Minibinder variants against a DUF6314 protein

The target is a DUF6314 domain-containing protein from Tistrella.

Target sequence: MDAAAAFAGLAGAWRLAREIPDQGRMSGGAVFTPGDDRWALHYRETGTLELPDGRRLDVFRAYTWRLLGDGRIAIDFADGATPGARFVTLDFAADDAGGLQAADSHLCGADLYEASITLELPRAFTTDIRVRGPRKDYRAITRCHRP

Starting binder sequence: MSKKYDESKGFRFAYTNPKTGQTVRFSFDGAPNPPSEELKEIQKEIDEEPDEEAKEIAKFLLKYFFGVSDNN

The two are predicted to dock like this:
């Protein structure tokens, strides 16, 4: 599967489950909708985060995913009027399980974000983000499947 | 009353207190490290929140996602 086919295969709705070890778990949905041009998908997720003490809150997060001319996929932060900063740029390659995998790091001030993403399209994708810094230390493992 | 909740922000939370049915909302830039001025404004909003349970949740979120201690 080439990058353009993989990118197209992300479009639409997904069921989302996220584990954040020792900090909680989230369940909900994610959707990729057409962005501002044909090379962009707007990513939005919503769900319920359950804290370790059982309290629950609603969560929303947005990104823009972008297919680049060289076949890599960029993920940018999505804010209203603010231009999106680059989070990661992913060069997907075949993995041992017949899917696609990519990894990249993002240094934001003193905080290091290590992202690993696996695509098992059209059925599933997984993100694994580890965050470490002077005041941050957490990992978020997200699994998305078609409804 | 809380400061304006901004639906254009890329990272948002809502907590509904099960005892009162009231909902408190928080919004942040999509980037994981909000600017220091935004953090000060958020802390002020939290300090003014009359729902003590929502205030505790907000403080936990600041600590967990942004590394802000209770001793701002």
């Amino acid at each position: 599967m080439d990058a353009a086919a993989a990118f197209a295969g992300l479009a639409g709705a997904w069921r989302l489950a996220r584990e954040i070890p020792d900090q909680g778990r989230m369940s909900g949905g994610a959707v990729f909708t057409p962005g501002d041009d044909r090379w962009a998908l707007h990513y939005r997720e919503t769900g319920t985060l359950e804290l370790p003490d059982g309290r629950r809150l609603d969560v929303f997060r947005a990104y823009t995913w972008r297919l680049l001319g060289d076949g890599r996929i960029a993920i940018d932060f999505a804010d209203g009027a603010t231009p999106g900063a680059r989070f990661v740029t992913l060069d997907f390659a075949a993995d041992d399980a017949g899917g696609l995998q990519a990894a990249d790091s993002h240094l934001c001030g003193a905080d290091l974000y290590e992202a690993s993403i696996t695509l098992e399209l059209p059925r599933a994708f997984t993100t694994d983000i580890r965050v470490r810094g002077p005041r941050k230390d957490y990992r978020a493992i997200t699994r998305c499947h078609r409804p | 009353m809380s400061k304006k909740y901004d639906e254009s922000k890329g990272f948002r939370f809502a907590y509904t207190n099960p005892k009162t049915g009231q909902t408190v909302r928080f919004s942040f830039d999509g980037a994981p490290n909000p600017p220091s001025e935004e953090l000060k404004e958020i802390q002020k909003e939290i300090d003014e929140e009359p729902d003590e349970e929502a205030k505790e949740i907000a403080k936990f979120l600041l600590k967990y996602f942004f590394g802000v201690s209770d001793n701002n």

Every structure and outcome described here is a computed prediction, and none comes from an experiment.

Round 1. Would the Arg12Leu/Gly67Lys variant be a stronger or a weaker candidate for binding the target?

Prediction: Much weaker than the starting design, it seems. Binder Arg12, in the first strand, pairs its backbone with target Phe60 and rests against that residue, while binder loop residue Gly67 only grazes target Arg135 and Lys136. The variant cannot be placed reliably on the target, and the effects of the two changes cannot be separated.

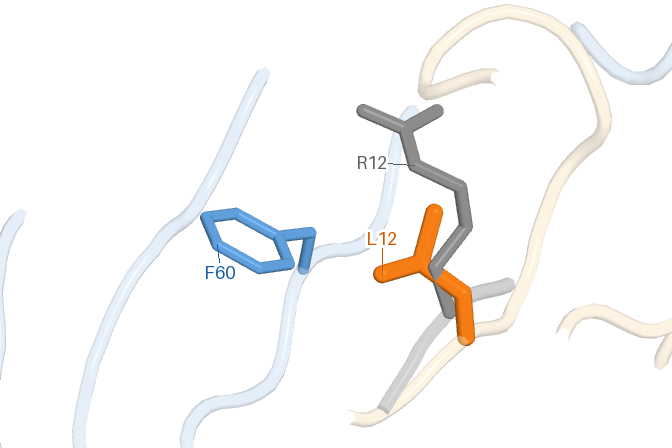
Arg12Leu beside target Phe60, with the old side chain in gray, the new one in orange and the target in blue. In every panel, a dashed line is a polar contact in that particular model; the text counts only contacts that most of the models share.

Round 2. Does Ile57His reduce the binder's predicted affinity for the target?

Prediction: Yes, affinity is expected to fall sharply. Ile57, on the binder's second helix, lies against target Arg55 and Leu57. With histidine, no dependable complex emerges, perhaps because a polar ring suits this largely hydrophobic contact poorly.

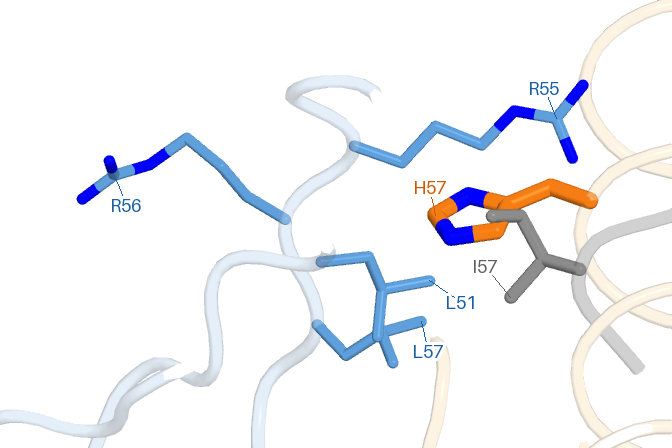
Ile57His with target Leu51, Arg55, Arg56 and Leu57.

Round 3. Is the Phe28Asn variant predicted to be the better binder here?

Prediction: No, predicted far worse. Phe28, in the binder's second strand, makes no consistent contact with the target, yet the variant has no convincing bound position. Contacts do not explain this, though the ring may support the binder's own fold.

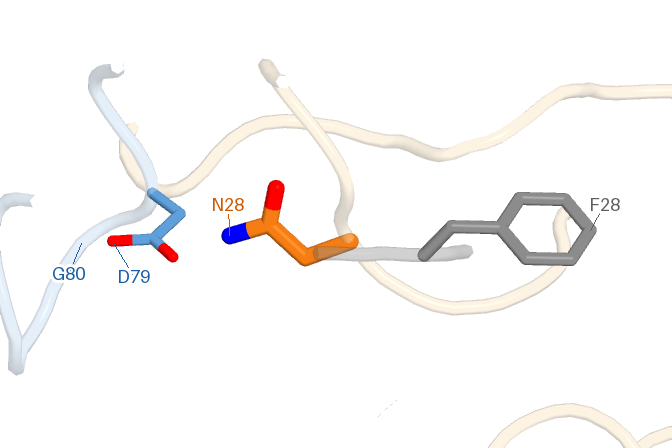
Phe28Asn with target Asp79 and Gly80.

Round 4. Would Ala14Ser/Asn33Pro make a stronger or a weaker candidate?

Prediction: Far weaker, it seems. Binder Ala14 pairs its backbone with target Asp58, while binder loop residue Asn33 sits against target Cys108 and hydrogen-bonds to Lys136. How the variant would dock is uncertain. Proline lacks asparagine's side-chain amide and restricts the loop, but either change could be responsible.

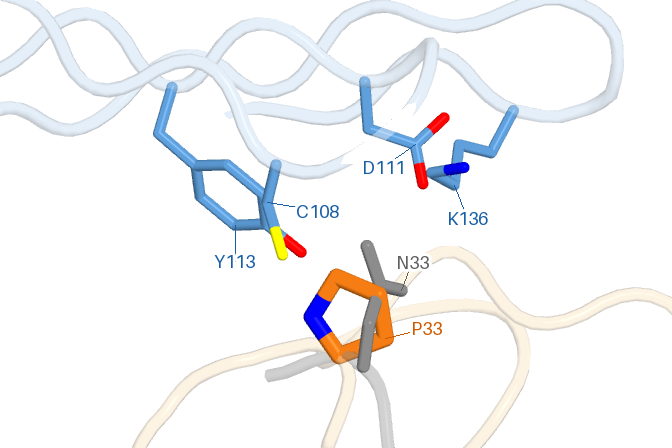
Asn33Pro with target Cys108, Asp111, Tyr113 and Lys136.

Round 5. Does Asp29Ser reduce the binder's modelled affinity?

Prediction: No, modelled affinity increases. Binder loop residue Asp29 holds a negative charge close to another, on target Asp79. The neutral serine only brushes that residue, and the backbone of binder Ala31 gains a hydrogen bond to it. Relief of charge repulsion is the likely reason. This variant replaces the starting design as the running best.

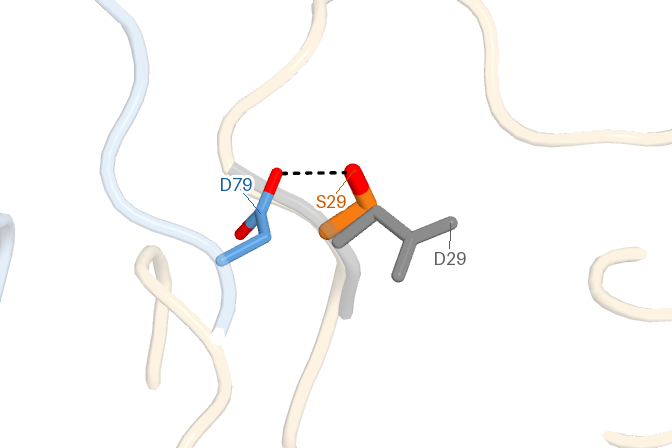
Asp29Ser with target Asp79.

Round 6. Is Arg12Leu, added to the running best, predicted to give the better binder?

Prediction: No, predicted much worse. Leucine keeps arginine's backbone pairing and packing with target Phe60. The losses lie elsewhere: binder Ser8 gives up its backbone bond to target Gly80, and binder Ala31 loses both its packing against target Phe77 and its bond to Asp79. The local contacts do not show why.

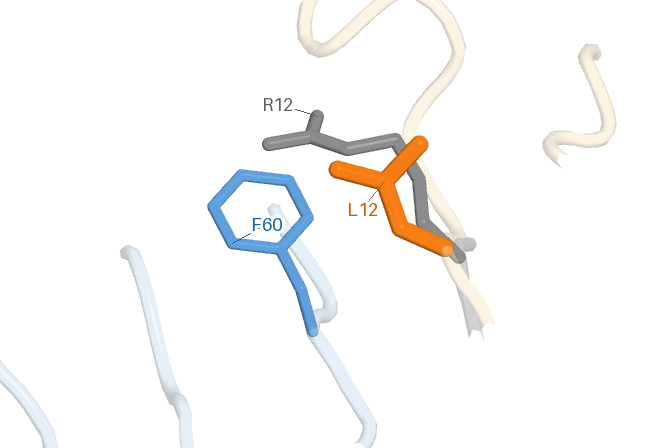
Arg12Leu with target Phe60.

Round 7. Would the Tyr15Gln/Phe66Tyr variant be a stronger or a weaker candidate?

Prediction: Weaker by a wide margin, it seems. Tyr15, in the binder's first strand, leans on target Leu57, whereas Phe66, in its second helix, scarcely reaches target Lys136. The variant yields no trustworthy arrangement with the target. Losing aromatic cover over target Leu57 is a plausible cause, although neither change is tested alone.

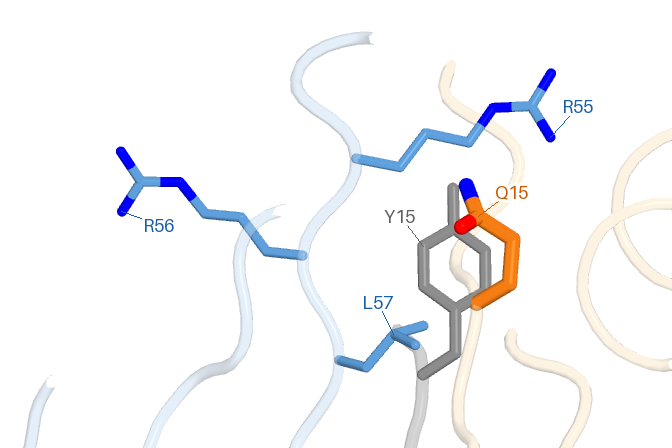
Tyr15Gln with target Arg55, Arg56 and Leu57.

Round 8. Does Lys9Leu lower the expected affinity for the target?

Prediction: Yes, expected affinity drops steeply. Binder loop residue Lys9 makes only glancing contact with target Phe60, Ala78 and Asp79, but with leucine the binder cannot be positioned with confidence. A positive charge near target Asp79 may matter more than such light contact suggests.

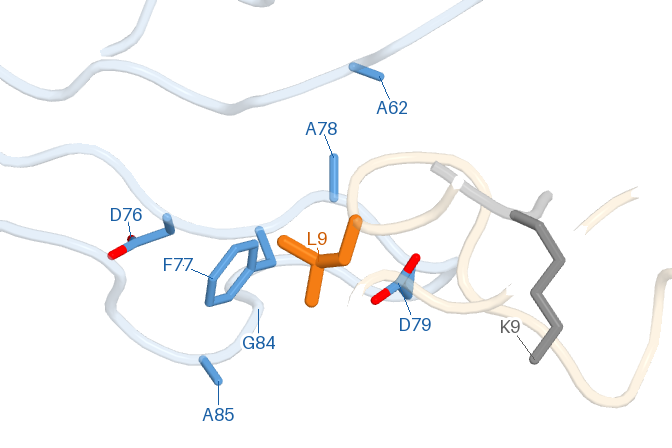
Lys9Leu overlaid on the earlier design's pose, with target residues including Phe77, Ala78 and Asp79.

Round 9. Is the Ala14Thr variant predicted to bind better than the running best?

Prediction: No, predicted worse. Threonine preserves this strand position's backbone pairing with target Asp58, but binder Ala31 loses its hydrogen bond to target Asp79. Threonine generally suits strands, so the setback has no obvious local explanation.

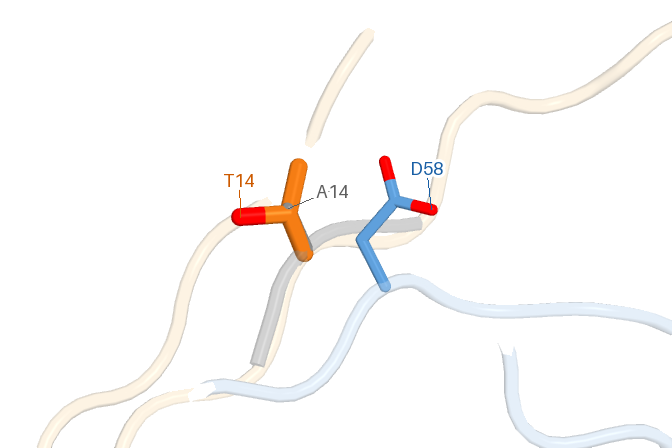
Ala14Thr with target Asp58.

Round 10. Would Phe11Glu/Tyr64Gln give a stronger or a weaker candidate?

Prediction: Much weaker, it seems. Binder Phe11, in the first strand, packs against target Arg61, while its glutamate replacement just skims target Phe60. On the binder's second helix, Gln64 retains tyrosine's contact with target Gln23 and adds a hydrogen bond.

The binder also shifts. Its Tyr5 now meets target Asp58 and Val59, but its Ser8 loses the backbone bond to target Gly80, and its Gly10 loses those to target Ala62 and Asp79. Removing the Phe11 ring may unseat the strand, though the paired changes leave that unproven.

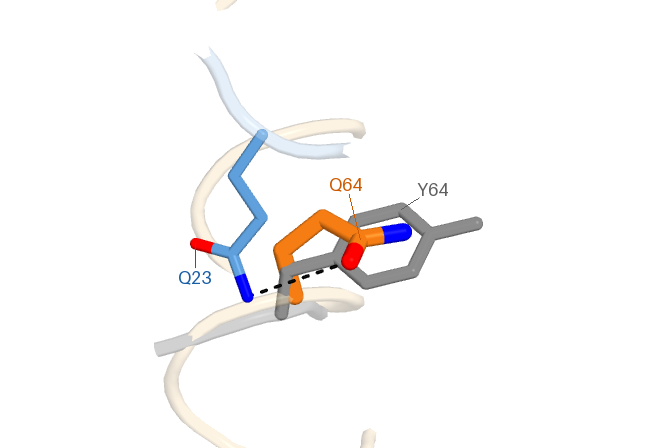
Tyr64Gln with target Gln23.

Round 11. Does Lys9Arg reduce the binder's predicted affinity?

Prediction: No, predicted affinity seems steady. Like lysine, arginine lightly touches target Phe60 and Asp79, though it no longer reaches Ala78. Taken with the leucine result, this suggests that the position prefers a positive, or at least polar, side chain. The running best keeps Lys9.

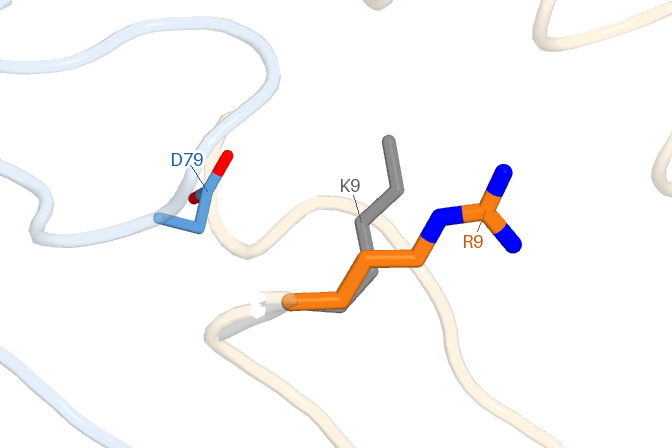
Lys9Arg with target Asp79.

Round 12. Is the Ser8Gln/Gly30Ile variant predicted to be the better binder?

Prediction: No, predicted far worse. Both binder loop residues bond through their backbones, Ser8 to target Gly80 and Gly30 to target Arg61 and Asp79. No reliable complex is found for the variant. Isoleucine may crowd the site or disfavor a bend that glycine allows, but Ser8Gln could also contribute.

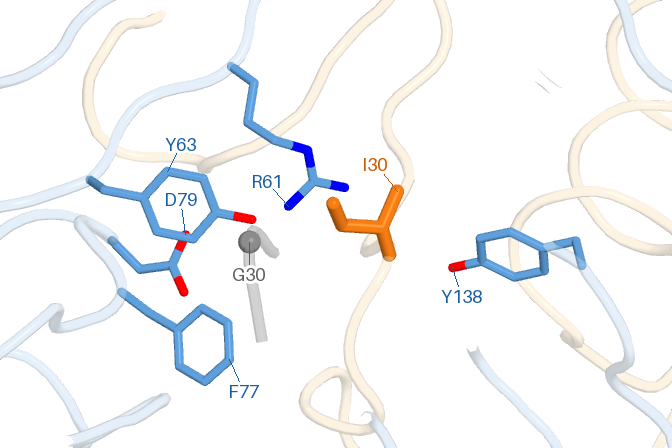
Gly30Ile overlaid on the earlier design's pose, with target Arg61, Tyr63, Phe77, Asp79 and Tyr138.

Round 13. Would the Tyr64Leu variant be a stronger or a weaker candidate?

Prediction: Much stronger, it seems. Binder Tyr64 rests against target Gln23, and leucine holds that contact while also engaging target Tyr138. A smaller hydrophobic side chain that favors helices probably fits these two residues more snugly. Tyr64Leu joins Asp29Ser in the running best.

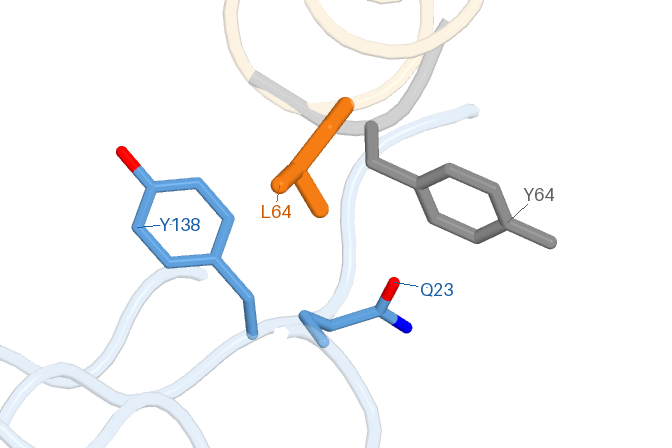
Tyr64Leu with target Gln23 and Tyr138.

Round 14. Does Phe13Ile/Ser29Pro reduce the computed affinity?

Prediction: No, computed affinity rises. In the binder's first strand, Phe13 covers target Leu57 and Val59, while isoleucine meets only Leu57. Binder Ser29 hydrogen-bonds to target Asp79 in the running best, whereas proline merely grazes it. However, binder Gly10 gains a backbone bond with target Ala78, and binder Tyr15 moves from target Arg55 to Leu57. Isoleucine may favor the strand and proline may stiffen the loop, but neither can be credited alone. Both are carried forward.

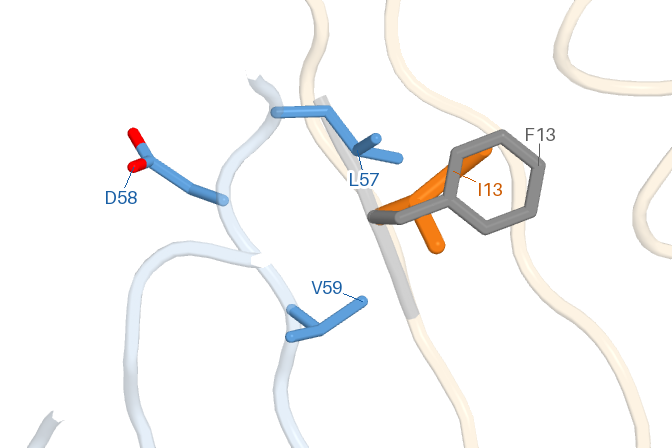
Phe13Ile with target Leu57, Asp58 and Val59.

Round 15. Is Arg12Leu predicted to make a better binder of this running best?

Prediction: No, predicted comparable. Leucine again maintains the backbone pairing and packing with target Phe60, while binder Asn33 loses its hydrogen bonds to target Cys108 and Lys136. The change that is so costly in round 6 is tolerated here, possibly because the intervening changes steady the interface. The running best retains Arg12.

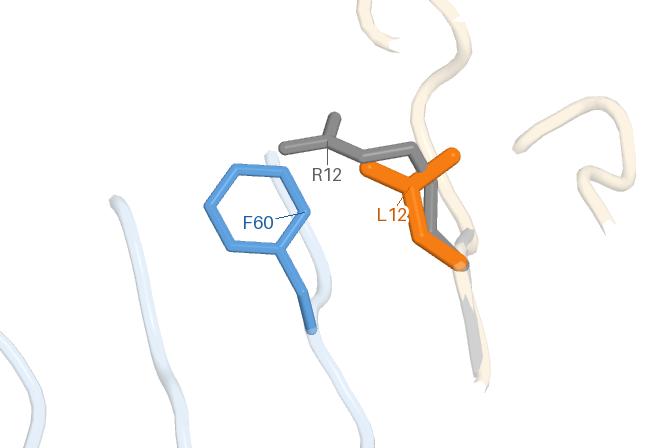
Arg12Leu beside target Phe60.

Round 16. Would the Ile57Glu variant be a stronger or a weaker candidate?

Prediction: Far weaker, it seems. Like isoleucine, glutamate lies against target Leu51, Arg55 and Leu57. It adds a salt bridge to target Arg55, but also brings its charge close to target Asp53. Binder Leu61 gains contact with target Leu57 as binder Ile13 loses it, and binder Phe60 parts from target Gln23. As with histidine, a polar group probably suits this hydrophobic patch poorly, and repulsion may add to the cost.

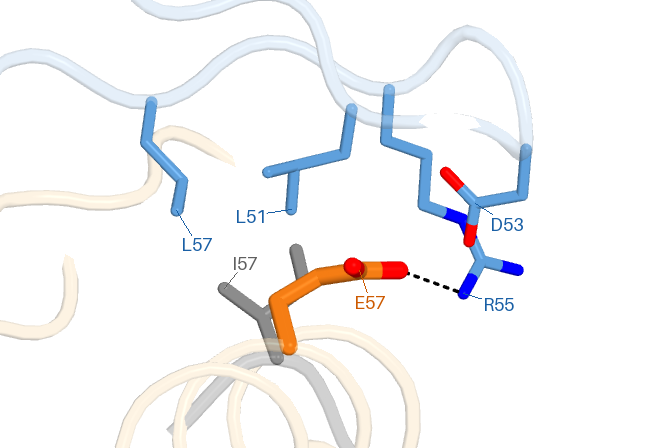
Ile57Glu with target Leu51, Asp53, Arg55 and Leu57.

The best design overall is the one from round 14, which differs from the start by Phe13Ile/Asp29Pro/Tyr64Leu. It is predicted to bind far better than the start, and its interface is modelled with confidence.

Final binder sequence: MSKKYDESKGFRIAYTNPKTGQTVRFSFPGAPNPPSEELKEIQKEIDEEPDEEAKEIAKFLLKLFFGVSDNN

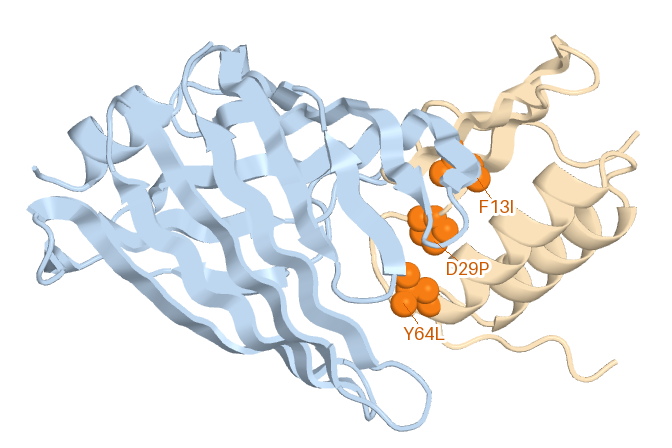
The whole final complex, with the target in pale blue, the binder in pale orange and the side chains that differ from the start as orange spheres.

The predictions favor a binder that pairs a strand with the target. Binder Gly10, Arg12 and Ala14 bond backbone to backbone with target Ala62, Phe60 and Asp58, and binder Ser8 and Gly10 reach target Gly80 and Ala78. Aromatic or aliphatic side chains at binder positions 11, 13 and 15 cover target Arg61, Val59 and Leu57. Alanine is preferred to threonine at binder position 14, arginine is safer than leucine at 12, and lysine or arginine suits 9.

In the loop at binder positions 29 to 33, the predictions favor an uncharged residue at 29, with the backbones of Gly30 and Ala31 bonding to target Asp79. Binder Pro32 sits against target Phe77 and Tyr113, and binder Asn33 offers hydrogen bonds to target Cys108 and Lys136.

On the binder's second helix, they favor a hydrophobic face of Ile57, Phe60, Leu64 and Phe65, spanning target Leu57, Leu51, Gln23 and Tyr138, beside a salt bridge from binder Glu56 to target Arg55. Leucine at binder position 64 brings the largest single predicted gain. The binder features to avoid are a negative charge at 29, a polar or charged side chain at 57, leucine at 9, and asparagine in place of Phe28, even though that ring makes no lasting contact with the target.